# Fitting a nanobody to a charged and greasy site on a phage-related protein

The target, a bacterial phage-related protein, poses a problem of mixed chemistry. Its largely helical site sets acidic and basic side chains beside aliphatic and aromatic ones. A binder has to cover nonpolar surface while compensating any charged group that it takes out of water.

Target sequence: MPRARRPLVWISRSKKVFDRFPDEVQVAMGRALVLVQEGAREIPSAKPLAQGILKGLGVVELIEDFDGDTYRTVYTAKIGSVVAILHAFKKKSTSGIATPQHEIRLIRDRYRAAVRLYSDKANRHRR

Starting nanobody: QVQLQESGGGLVQAGGSLRLSCAASGNPSDLKLMGWYRQAPGKEREFVAAISWGGSTYYADSVKGRFTISRDNAKNTVYLQMNSLKPEDTAVYYCASISSGYWGQGTQVTVSS

In silico complex, binder last:
Amino acid sequence: MPRARRPLVWISRSKKVFDRFPDEVQVAMGRALVLVQEGAREIPSAKPLAQGILKGLGVVELIEDFDGDTYRTVYTAKIGSVVAILHAFKKKSTSGIATPQHEIRLIRDRYRAAVRLYSDKANRHRR
Amino acid sequence: QVQLQESGGGLVQAGGSLRLSCAASGNPSDLKLMGWYRQAPGKEREFVAAISWGGSTYYADSVKGRFTISRDNAKNTVYLQMNSLKPEDTAVYYCASISSGYWGQGTQVTVSS
């Protein structure tokens, strides 16, 4: 089957958290992630997350507001041939503050884990 | 992992009906929120409908009132009943596990005028 699709790979507990989001949030974010997997140029609700130690890593967050809360799913498509989901979390919409530093550090740690697991060099050695 | 196998696609005249089926297997948590996407030639894949394990349904505006998603949890099967089909519904239809980001190989639906 000749397919140029990028699989989603869920790092650490990111899937468990995503699975607890309201259905409407999962549907909306799923729509966006399908477009990422297909290589679309524009992804609704996506914004670069280049805060601090994440600069230059190609990390992106999907943002969905629902029922007074804001939900975030953080991914990168820059590692090998996958879309790596690094983090998912809920944030109250009345909080306009930037992503907390502990979340930024968590995302960075999971980015490094994804590189070890899914980079093109890692894929070759895991055969 | 999740395995998804679509069936029921085919050629139908405008105004007609088709019923798609999706046989699913995998971890129960990956089968809770299931749905359908479709992709017409030259277009991006688009959301069609979703159904939770408990039966709550969600539809794209373009199909509301014409398509019905359902599921049989005992068979791990999801269905898409498509009525009042239009040429614009022509696409490959993909069954999807929304919560996991997996989808099947797709089944072709072609609606002739």

All structures and binding effects here are computational predictions that only experiments could confirm. Residues are numbered sequentially along each chain, not by an antibody scheme.

At the start, the nanobody's framework makes much of the contact, with Tyr37, Arg45 and Trp103 gathered around target Val34. In the binding loops, Asp30 of CDR1 pairs with target Lys15, and Tyr58 of CDR2 rests against target Asp23 and Glu24. Each trial modifies the best design so far and is compared with it.

## 1. Positions 29, 99 and 100

Threonine in place of Ser29 in CDR1, with lysines in place of Ser99 and Ser100 in CDR3, is expected to reduce affinity. Binder Lys99 meets target Phe18 and forms a salt bridge with Asp19, but the other two positions remain peripheral. Binder Tyr58 also loses its hydrogen bond to target Asp23. The starting design stays.

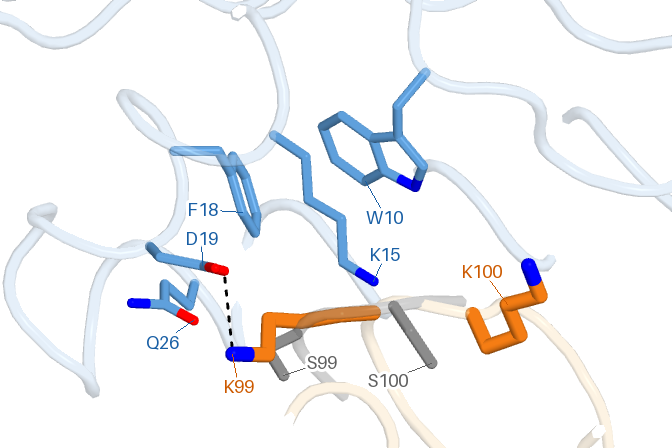
Lysines in place of Ser99 and Ser100, with old side chains gray, new ones orange, and target residues, including Phe18 and Asp19, blue. Dashes in these pictures mark polar contacts in a single prediction; the text follows the consensus of the predictions, so the two can differ.

## 2. Position 54

Arginine in place of Gly54 in CDR2 is expected to enhance affinity. Glycine has no lasting contact, whereas arginine forms a salt bridge with target Asp23. The nanobody shifts, its Ser52 bonds to Asp23 too, and its Lys32 pairs with target Asp19. Matching these acids plausibly outweighs losses such as the bridge from binder Asp30 to target Lys15. Arg54 is carried forward.

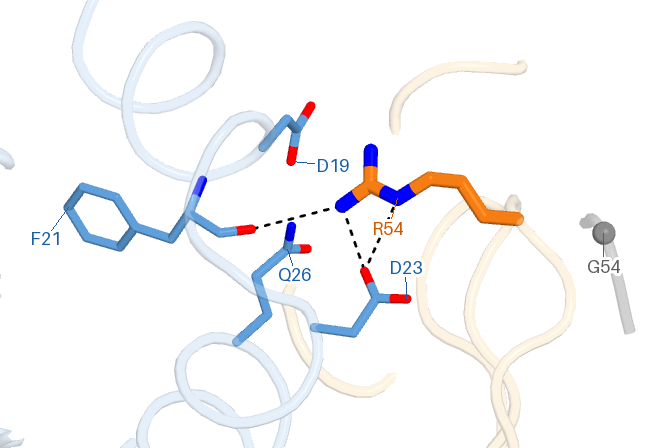
Arginine in place of Gly54, with target Asp19, Phe21, Asp23 and Gln26.

## 3. Position 29

Threonine in place of Ser29, now alone, is computed to be unfavorable. The serine's backbone hydrogen bond to target Lys15 disappears, as do the links from binder Lys32 and Ser52 to the target's aspartates. Threonine branches close to the backbone and may alter how CDR1 sits.

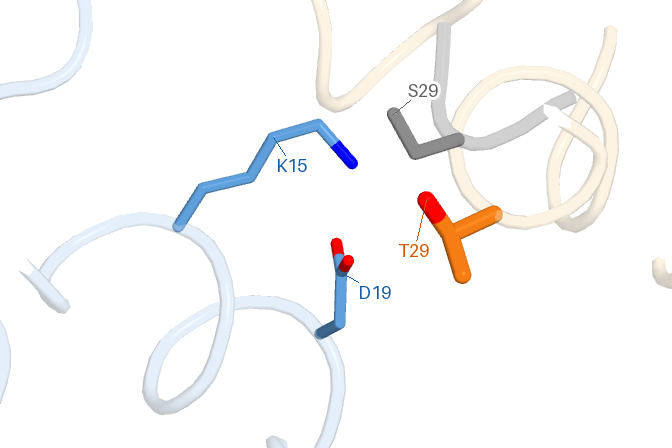
Threonine in place of Ser29, with target Lys15 and Asp19.

## 4. Position 99

Leucine in place of Ser99 is predicted to be neutral. It preserves the backbone hydrogen bond to target Trp10 and extends the packing from Phe18 to Trp10 and Lys15. The contacts do not explain why this brings no benefit, and serine stays.

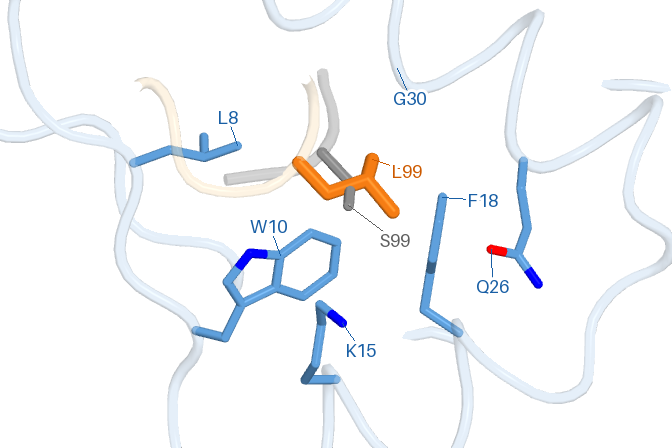
Leucine in place of Ser99, with target residues including Trp10, Lys15 and Phe18.

## 5. Positions 29, 56 and 58

Tyrosine in place of Ser29, glutamate in place of Ser56 and phenylalanine in place of Tyr58 give a large predicted loss. Position 56 in CDR2 exchanges a hydrogen bond to target Asp23 for a negative charge beside Asp23 and Glu24. Binder Phe58, lacking a hydroxyl, loses the bond to the Glu24 backbone. Repulsion is a likely contributor, though it is not tested alone.

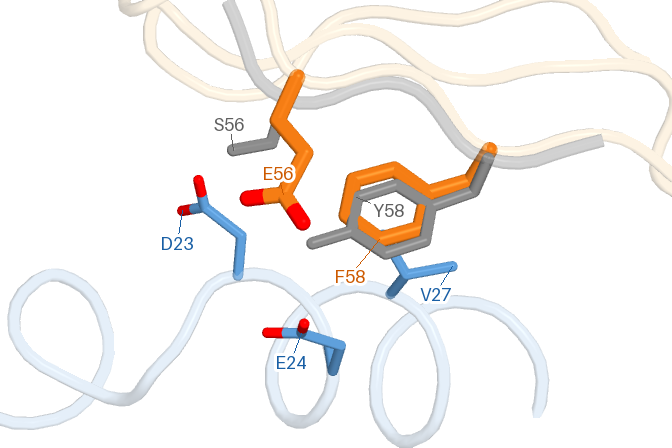
Phenylalanine in place of Tyr58 and glutamate in place of Ser56, with target Asp23, Glu24 and Val27.

## 6. Position 56

With threonine in place of Ser56, the predicted effect is negative. Serine touches and hydrogen-bonds to target Asp23, while threonine finds no stable partner despite keeping a hydroxyl. Binder Lys32 also loses target Asp19. The extra methyl may fit poorly in this version of the loop.

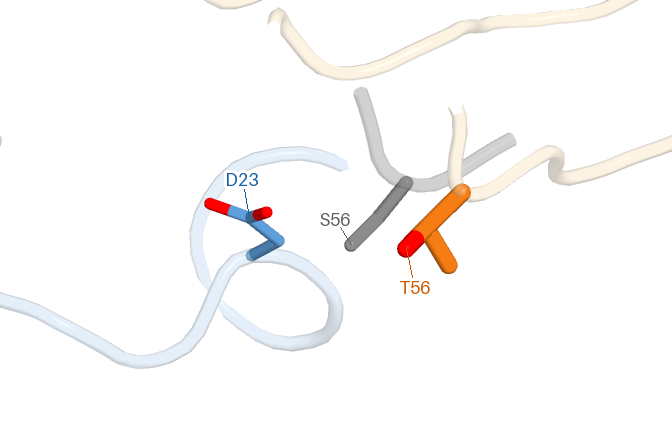
Threonine in place of Ser56, with target Asp23.

## 7. Positions 32, 54 and 58

Asparagine in place of Lys32, serine in place of Arg54 and glycine in place of Tyr58 are predicted to be deleterious. Salt bridges to target Asp19 and Asp23 become hydrogen bonds from neutral groups, and the tyrosine's packing vanishes. Either poorer charge pairing or lost surface could be responsible.

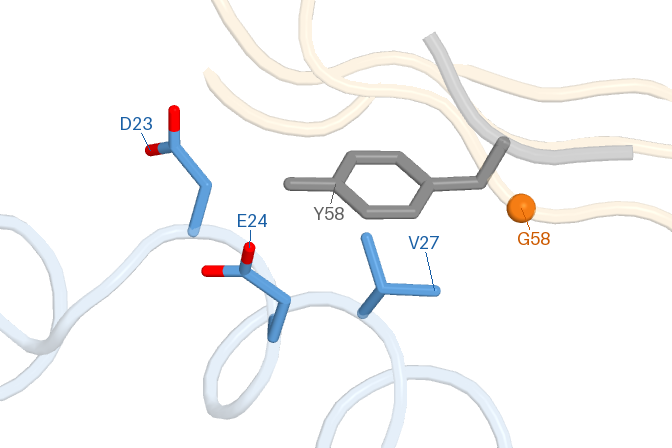
Glycine in place of Tyr58, with target Asp23, Glu24 and Val27.

## 8. Positions 50, 56 and 58

Serine in place of Ala50, glutamine in place of Ser56 and phenylalanine in place of Tyr58 are computed to be strongly unfavorable. The more polar position 50 now only grazes target Val27. Binder Gln56 bonds to target Glu24 instead of Asp23, and Phe58 gives up the bond to the Glu24 backbone. Several small disruptions in CDR2 may add up.

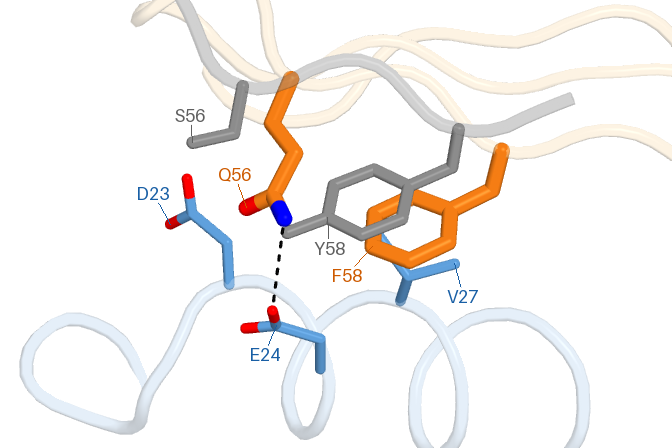
Phenylalanine in place of Tyr58 and glutamine in place of Ser56, with target Asp23, Glu24 and Val27.

## 9. Positions 54 and 58

Histidine in place of Arg54 and asparagine in place of Tyr58 are expected to reduce affinity. Histidine, shorter and mostly uncharged, scarcely reaches target Asp23. Asparagine bonds to target Arg31 but leaves Asp23 and Glu24, so both mutations withdraw contacts from the acidic patch.

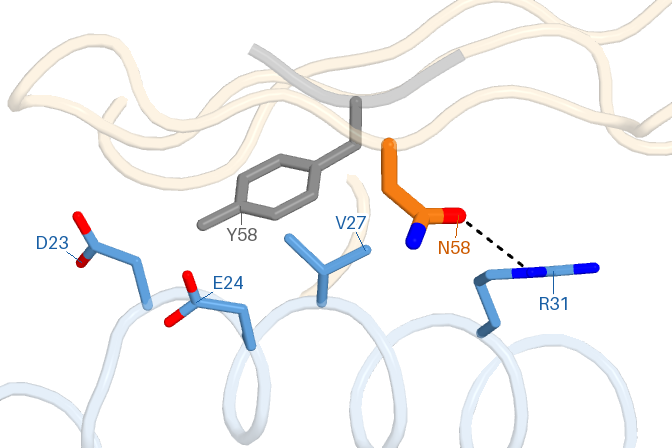
Asparagine in place of Tyr58, with target Asp23, Glu24, Val27 and Arg31.

## 10. Positions 52, 56 and 98

Threonines in place of Ser52 and Ser56, with methionine in place of Ile98, bring a predicted gain. Both threonines retain the serines' hydrogen bonds and packing with target Asp23. In CDR3, the flexible methionine lies against target Arg31, where isoleucine meets Gly30.

No single mutation can be credited, but context evidently matters: Thr56 alone loses Asp23, and here it holds on. All three join Arg54 in the best design so far.

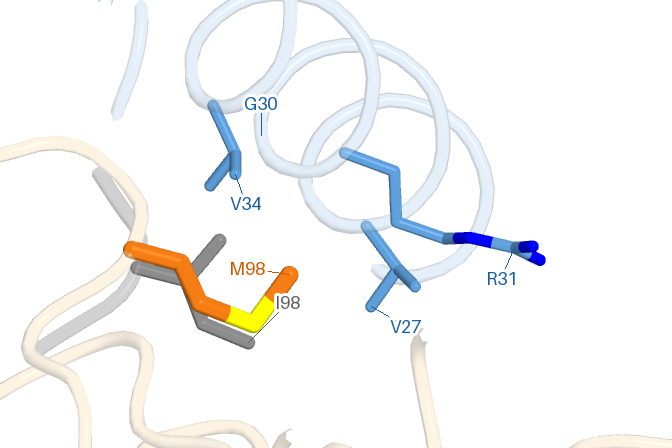
Methionine in place of Ile98, with target Val27, Gly30, Arg31 and Val34.

## 11. Positions 98 and 100

Asparagine in place of Met98 and leucine in place of Ser100 have a negative predicted effect. The nanobody moves, and position 98 leaves target Arg31 to bond with Asp19. Leucine gains nonpolar contact with target Leu8, Gly30 and Val34, apparently too little to offset losses that include binder Arg45's salt bridge to target Glu38.

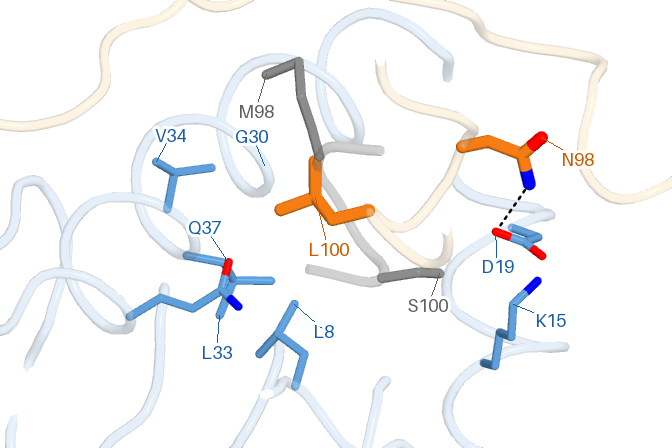
Leucine in place of Ser100 and asparagine in place of Met98, with target residues including Leu8, Asp19 and Val34.

## 12. Position 98

Phenylalanine in place of Met98 is expected to reduce affinity sharply. The ring settles on target Gly30 instead of Arg31, and the nanobody repositions. Binder Thr52 loses its bond to target Asp23, and binder Ser99 leaves target Phe18. A rigid ring may be harder to accommodate on this helix than methionine's pliable chain.

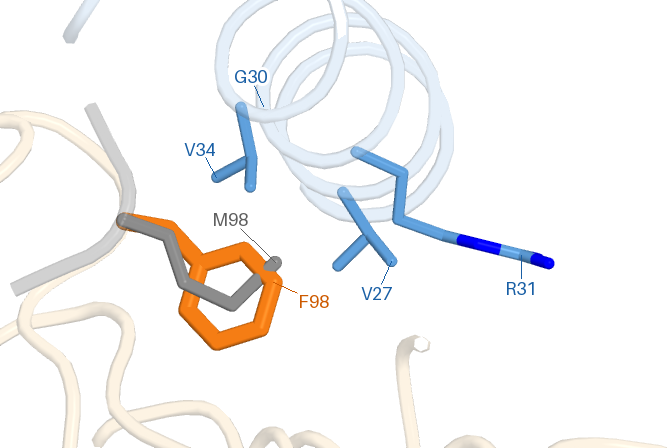
Phenylalanine in place of Met98, with target Val27, Gly30, Arg31 and Val34.

## 13. Position 29

Arginine in place of Ser29 leaves predicted affinity essentially unchanged. Both residues reach target Lys15 through a backbone hydrogen bond, and the longer side chain adds no contact, which may explain the tie. Serine is retained.

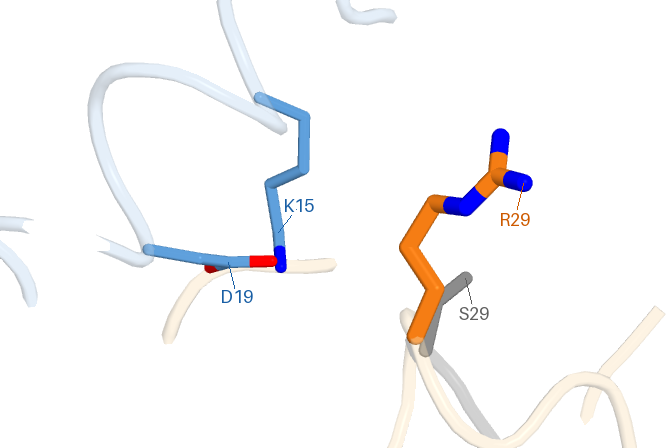
Arginine in place of Ser29, with target Lys15 and Asp19.

## 14. Positions 52, 98 and 101

Lysine in place of Thr52, threonine in place of Met98 and phenylalanine in place of Gly101 are predicted to be highly deleterious. Lysine forms a salt bridge with target Asp23, and the new CDR3 ring covers target Leu8, Trp10, Gly30 and Leu33. However, the binder shifts, its position 98 disengages, and its Thr56 no longer bonds to Asp23. Attractive new contacts can come at the expense of existing ones.

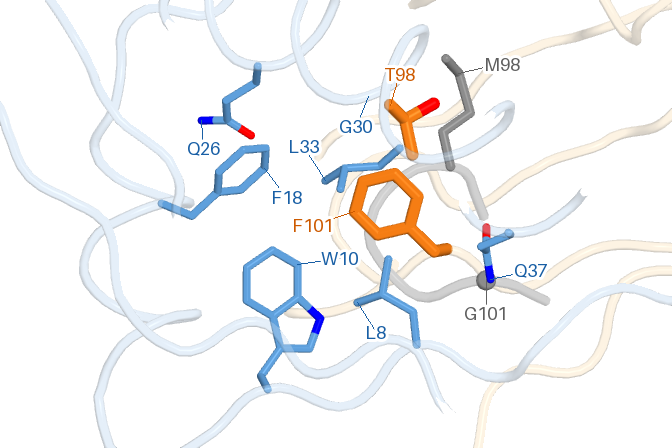
Phenylalanine in place of Gly101 and threonine in place of Met98, with target residues including Leu8, Trp10 and Leu33.

## 15. Positions 58 and 99

Glycine in place of Tyr58 and leucine in place of Ser99 are predicted to be beneficial. Leucine nestles against target Leu8, Trp10, Lys15 and Phe18, keeping the backbone bond to Trp10. Glycine surrenders the tyrosine's contacts, but the nanobody resettles: its Thr56 reaches target Glu24, and its Met98 gains target Val34 and a backbone bond to Gln37.

Leucine alone is computed to be neutral in an earlier background, so removing the bulky tyrosine may let CDR3 seat differently. Both mutations are carried forward.

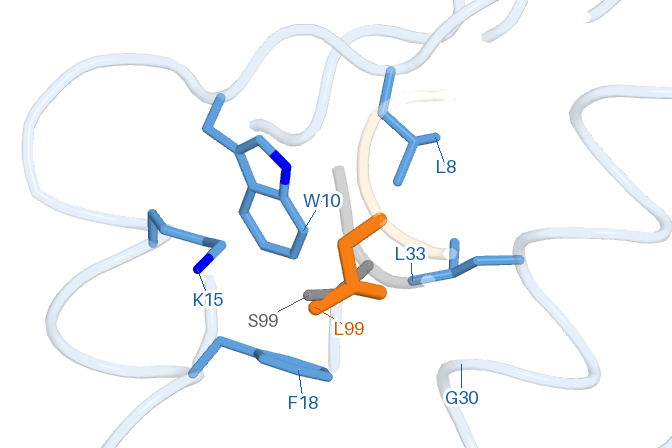
Leucine in place of Ser99, with target residues including Leu8, Trp10, Lys15 and Phe18.

## 16. Position 98

In this background, phenylalanine in place of Met98 gives a large predicted loss. The ring touches the same target residues as methionine, Gly30, Arg31 and Val34, but the backbone bond to Gln37 goes. Binder Gly101 and Tyr102 lose their existing hydrogen bonds as contacts move toward target Arg5. The cost seems to lie in rearranging the surrounding loop.

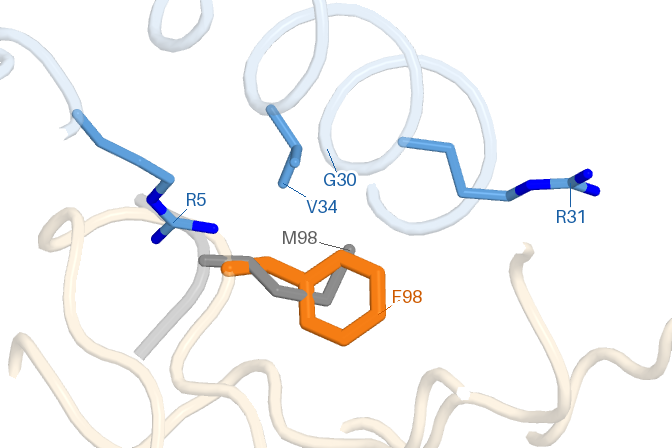
Phenylalanine in place of Met98, with target Arg5, Gly30, Arg31 and Val34.

## 17. Positions 52 and 102

Lysine in place of Thr52 and tryptophan in place of Tyr102 are computed to be unfavorable. Despite its charge, lysine bonds to target Gln26 instead of Asp23. At the end of CDR3, tryptophan leans on target Met1, abandoning tyrosine's packing and hydrogen bond with Arg3. Either exchange could be costly.

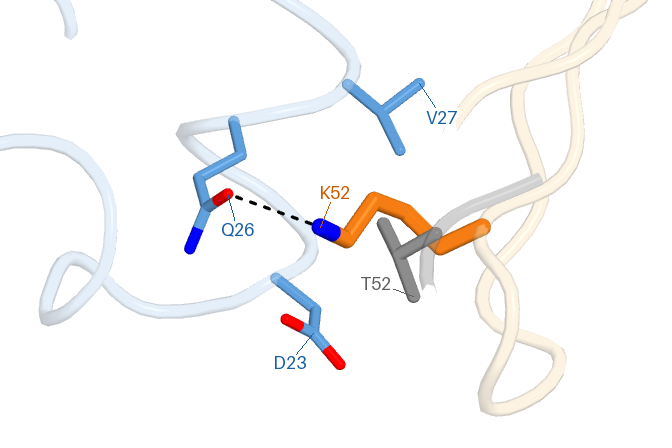
Lysine in place of Thr52, with target Asp23, Gln26 and Val27.

## 18. Positions 99 and 101

For tyrosine in place of Leu99 and arginine in place of Gly101, the predicted effect is negative. Tyrosine keeps target Phe18 and bonds to Gln26, but lets go of Leu8, Trp10 and Lys15. Arginine trades glycine's backbone bonds to target Ala4 and Gln37 for contacts with Arg5 and Pro7. The larger residues may push CDR3 out of position.

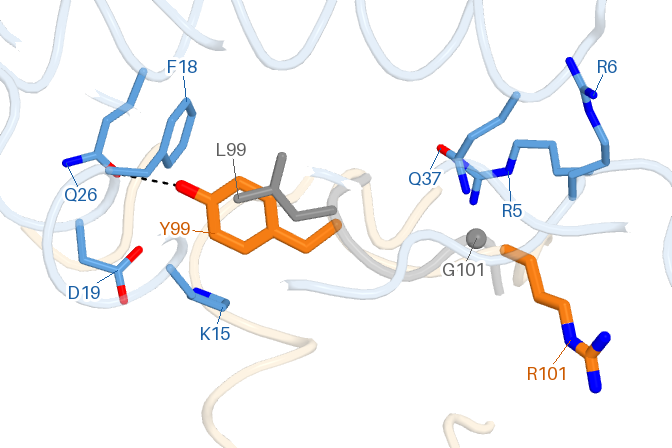
Tyrosine in place of Leu99 and arginine in place of Gly101, with target residues including Arg5, Phe18 and Gln26.

## 19. Positions 101 and 102

Alanine in place of Gly101 and phenylalanine in place of Tyr102 are expected to reduce affinity. Both now make backbone bonds to target Arg5, replacing bonds to Ala4, Gln37 and Arg3, and binder Leu99 loses its bond to target Trp10. Adding a methyl and removing a hydroxyl appear sufficient to realign the loop.

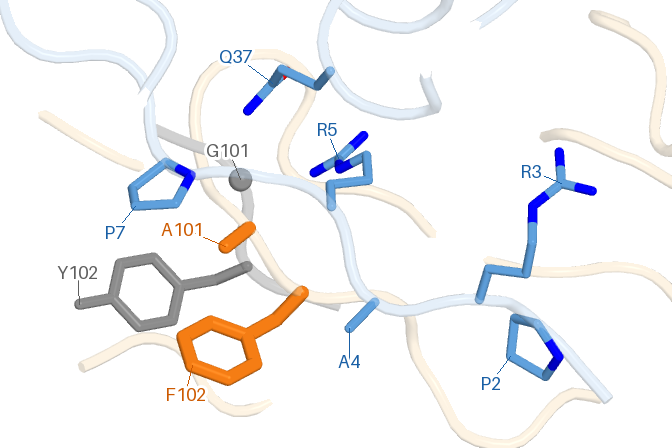
Alanine in place of Gly101 and phenylalanine in place of Tyr102, with target residues including Arg3, Ala4, Arg5 and Gln37.

## What this target wants from a binder

The best design overall comes from trial 15 and is predicted to bind far better than the start. It carries Thr52, Arg54, Thr56, Gly58, Met98 and Leu99.

Final nanobody: QVQLQESGGGLVQAGGSLRLSCAASGNPSDLKLMGWYRQAPGKEREFVAAITWRGTTGYADSVKGRFTISRDNAKNTVYLQMNSLKPEDTAVYYCASMLSGYWGQGTQVTVSS

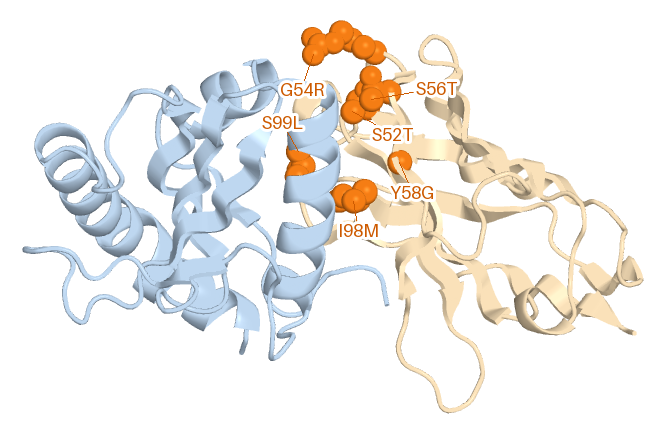
The final complex, with the target pale blue, the binder pale orange, and side chains that differ from the start as orange spheres.

At the target's acidic patch, the predictions favor positive charge supported by short hydroxyl side chains. Binder Arg54, Thr52 and Thr56 converge on target Asp23, while binder Lys32 pairs with target Asp19.

On the nonpolar surface, they favor aliphatic shapes: a flexible Met98 along target Gly30, Arg31 and Val34, and Leu99, accompanied by Gly58, against target Leu8, Trp10 and Phe18. Binder Gly101, Tyr102 and Trp103 hold the target's N-terminal stretch, with the framework aromatics Tyr37 and Phe47 resting on the helix.

The predictions disfavor phenylalanine at binder position 98 and threonine at 29. With less certainty, because these mutations come in combinations, they also disfavor an acid at 56, lysine at 52, loss of the charge at 54, small polar residues at 98 and replacements for Gly101 or Tyr102. Above all, they favor side chains that fit while leaving the hydrogen bonds around target Asp23 and along the binder's CDR3 backbone intact.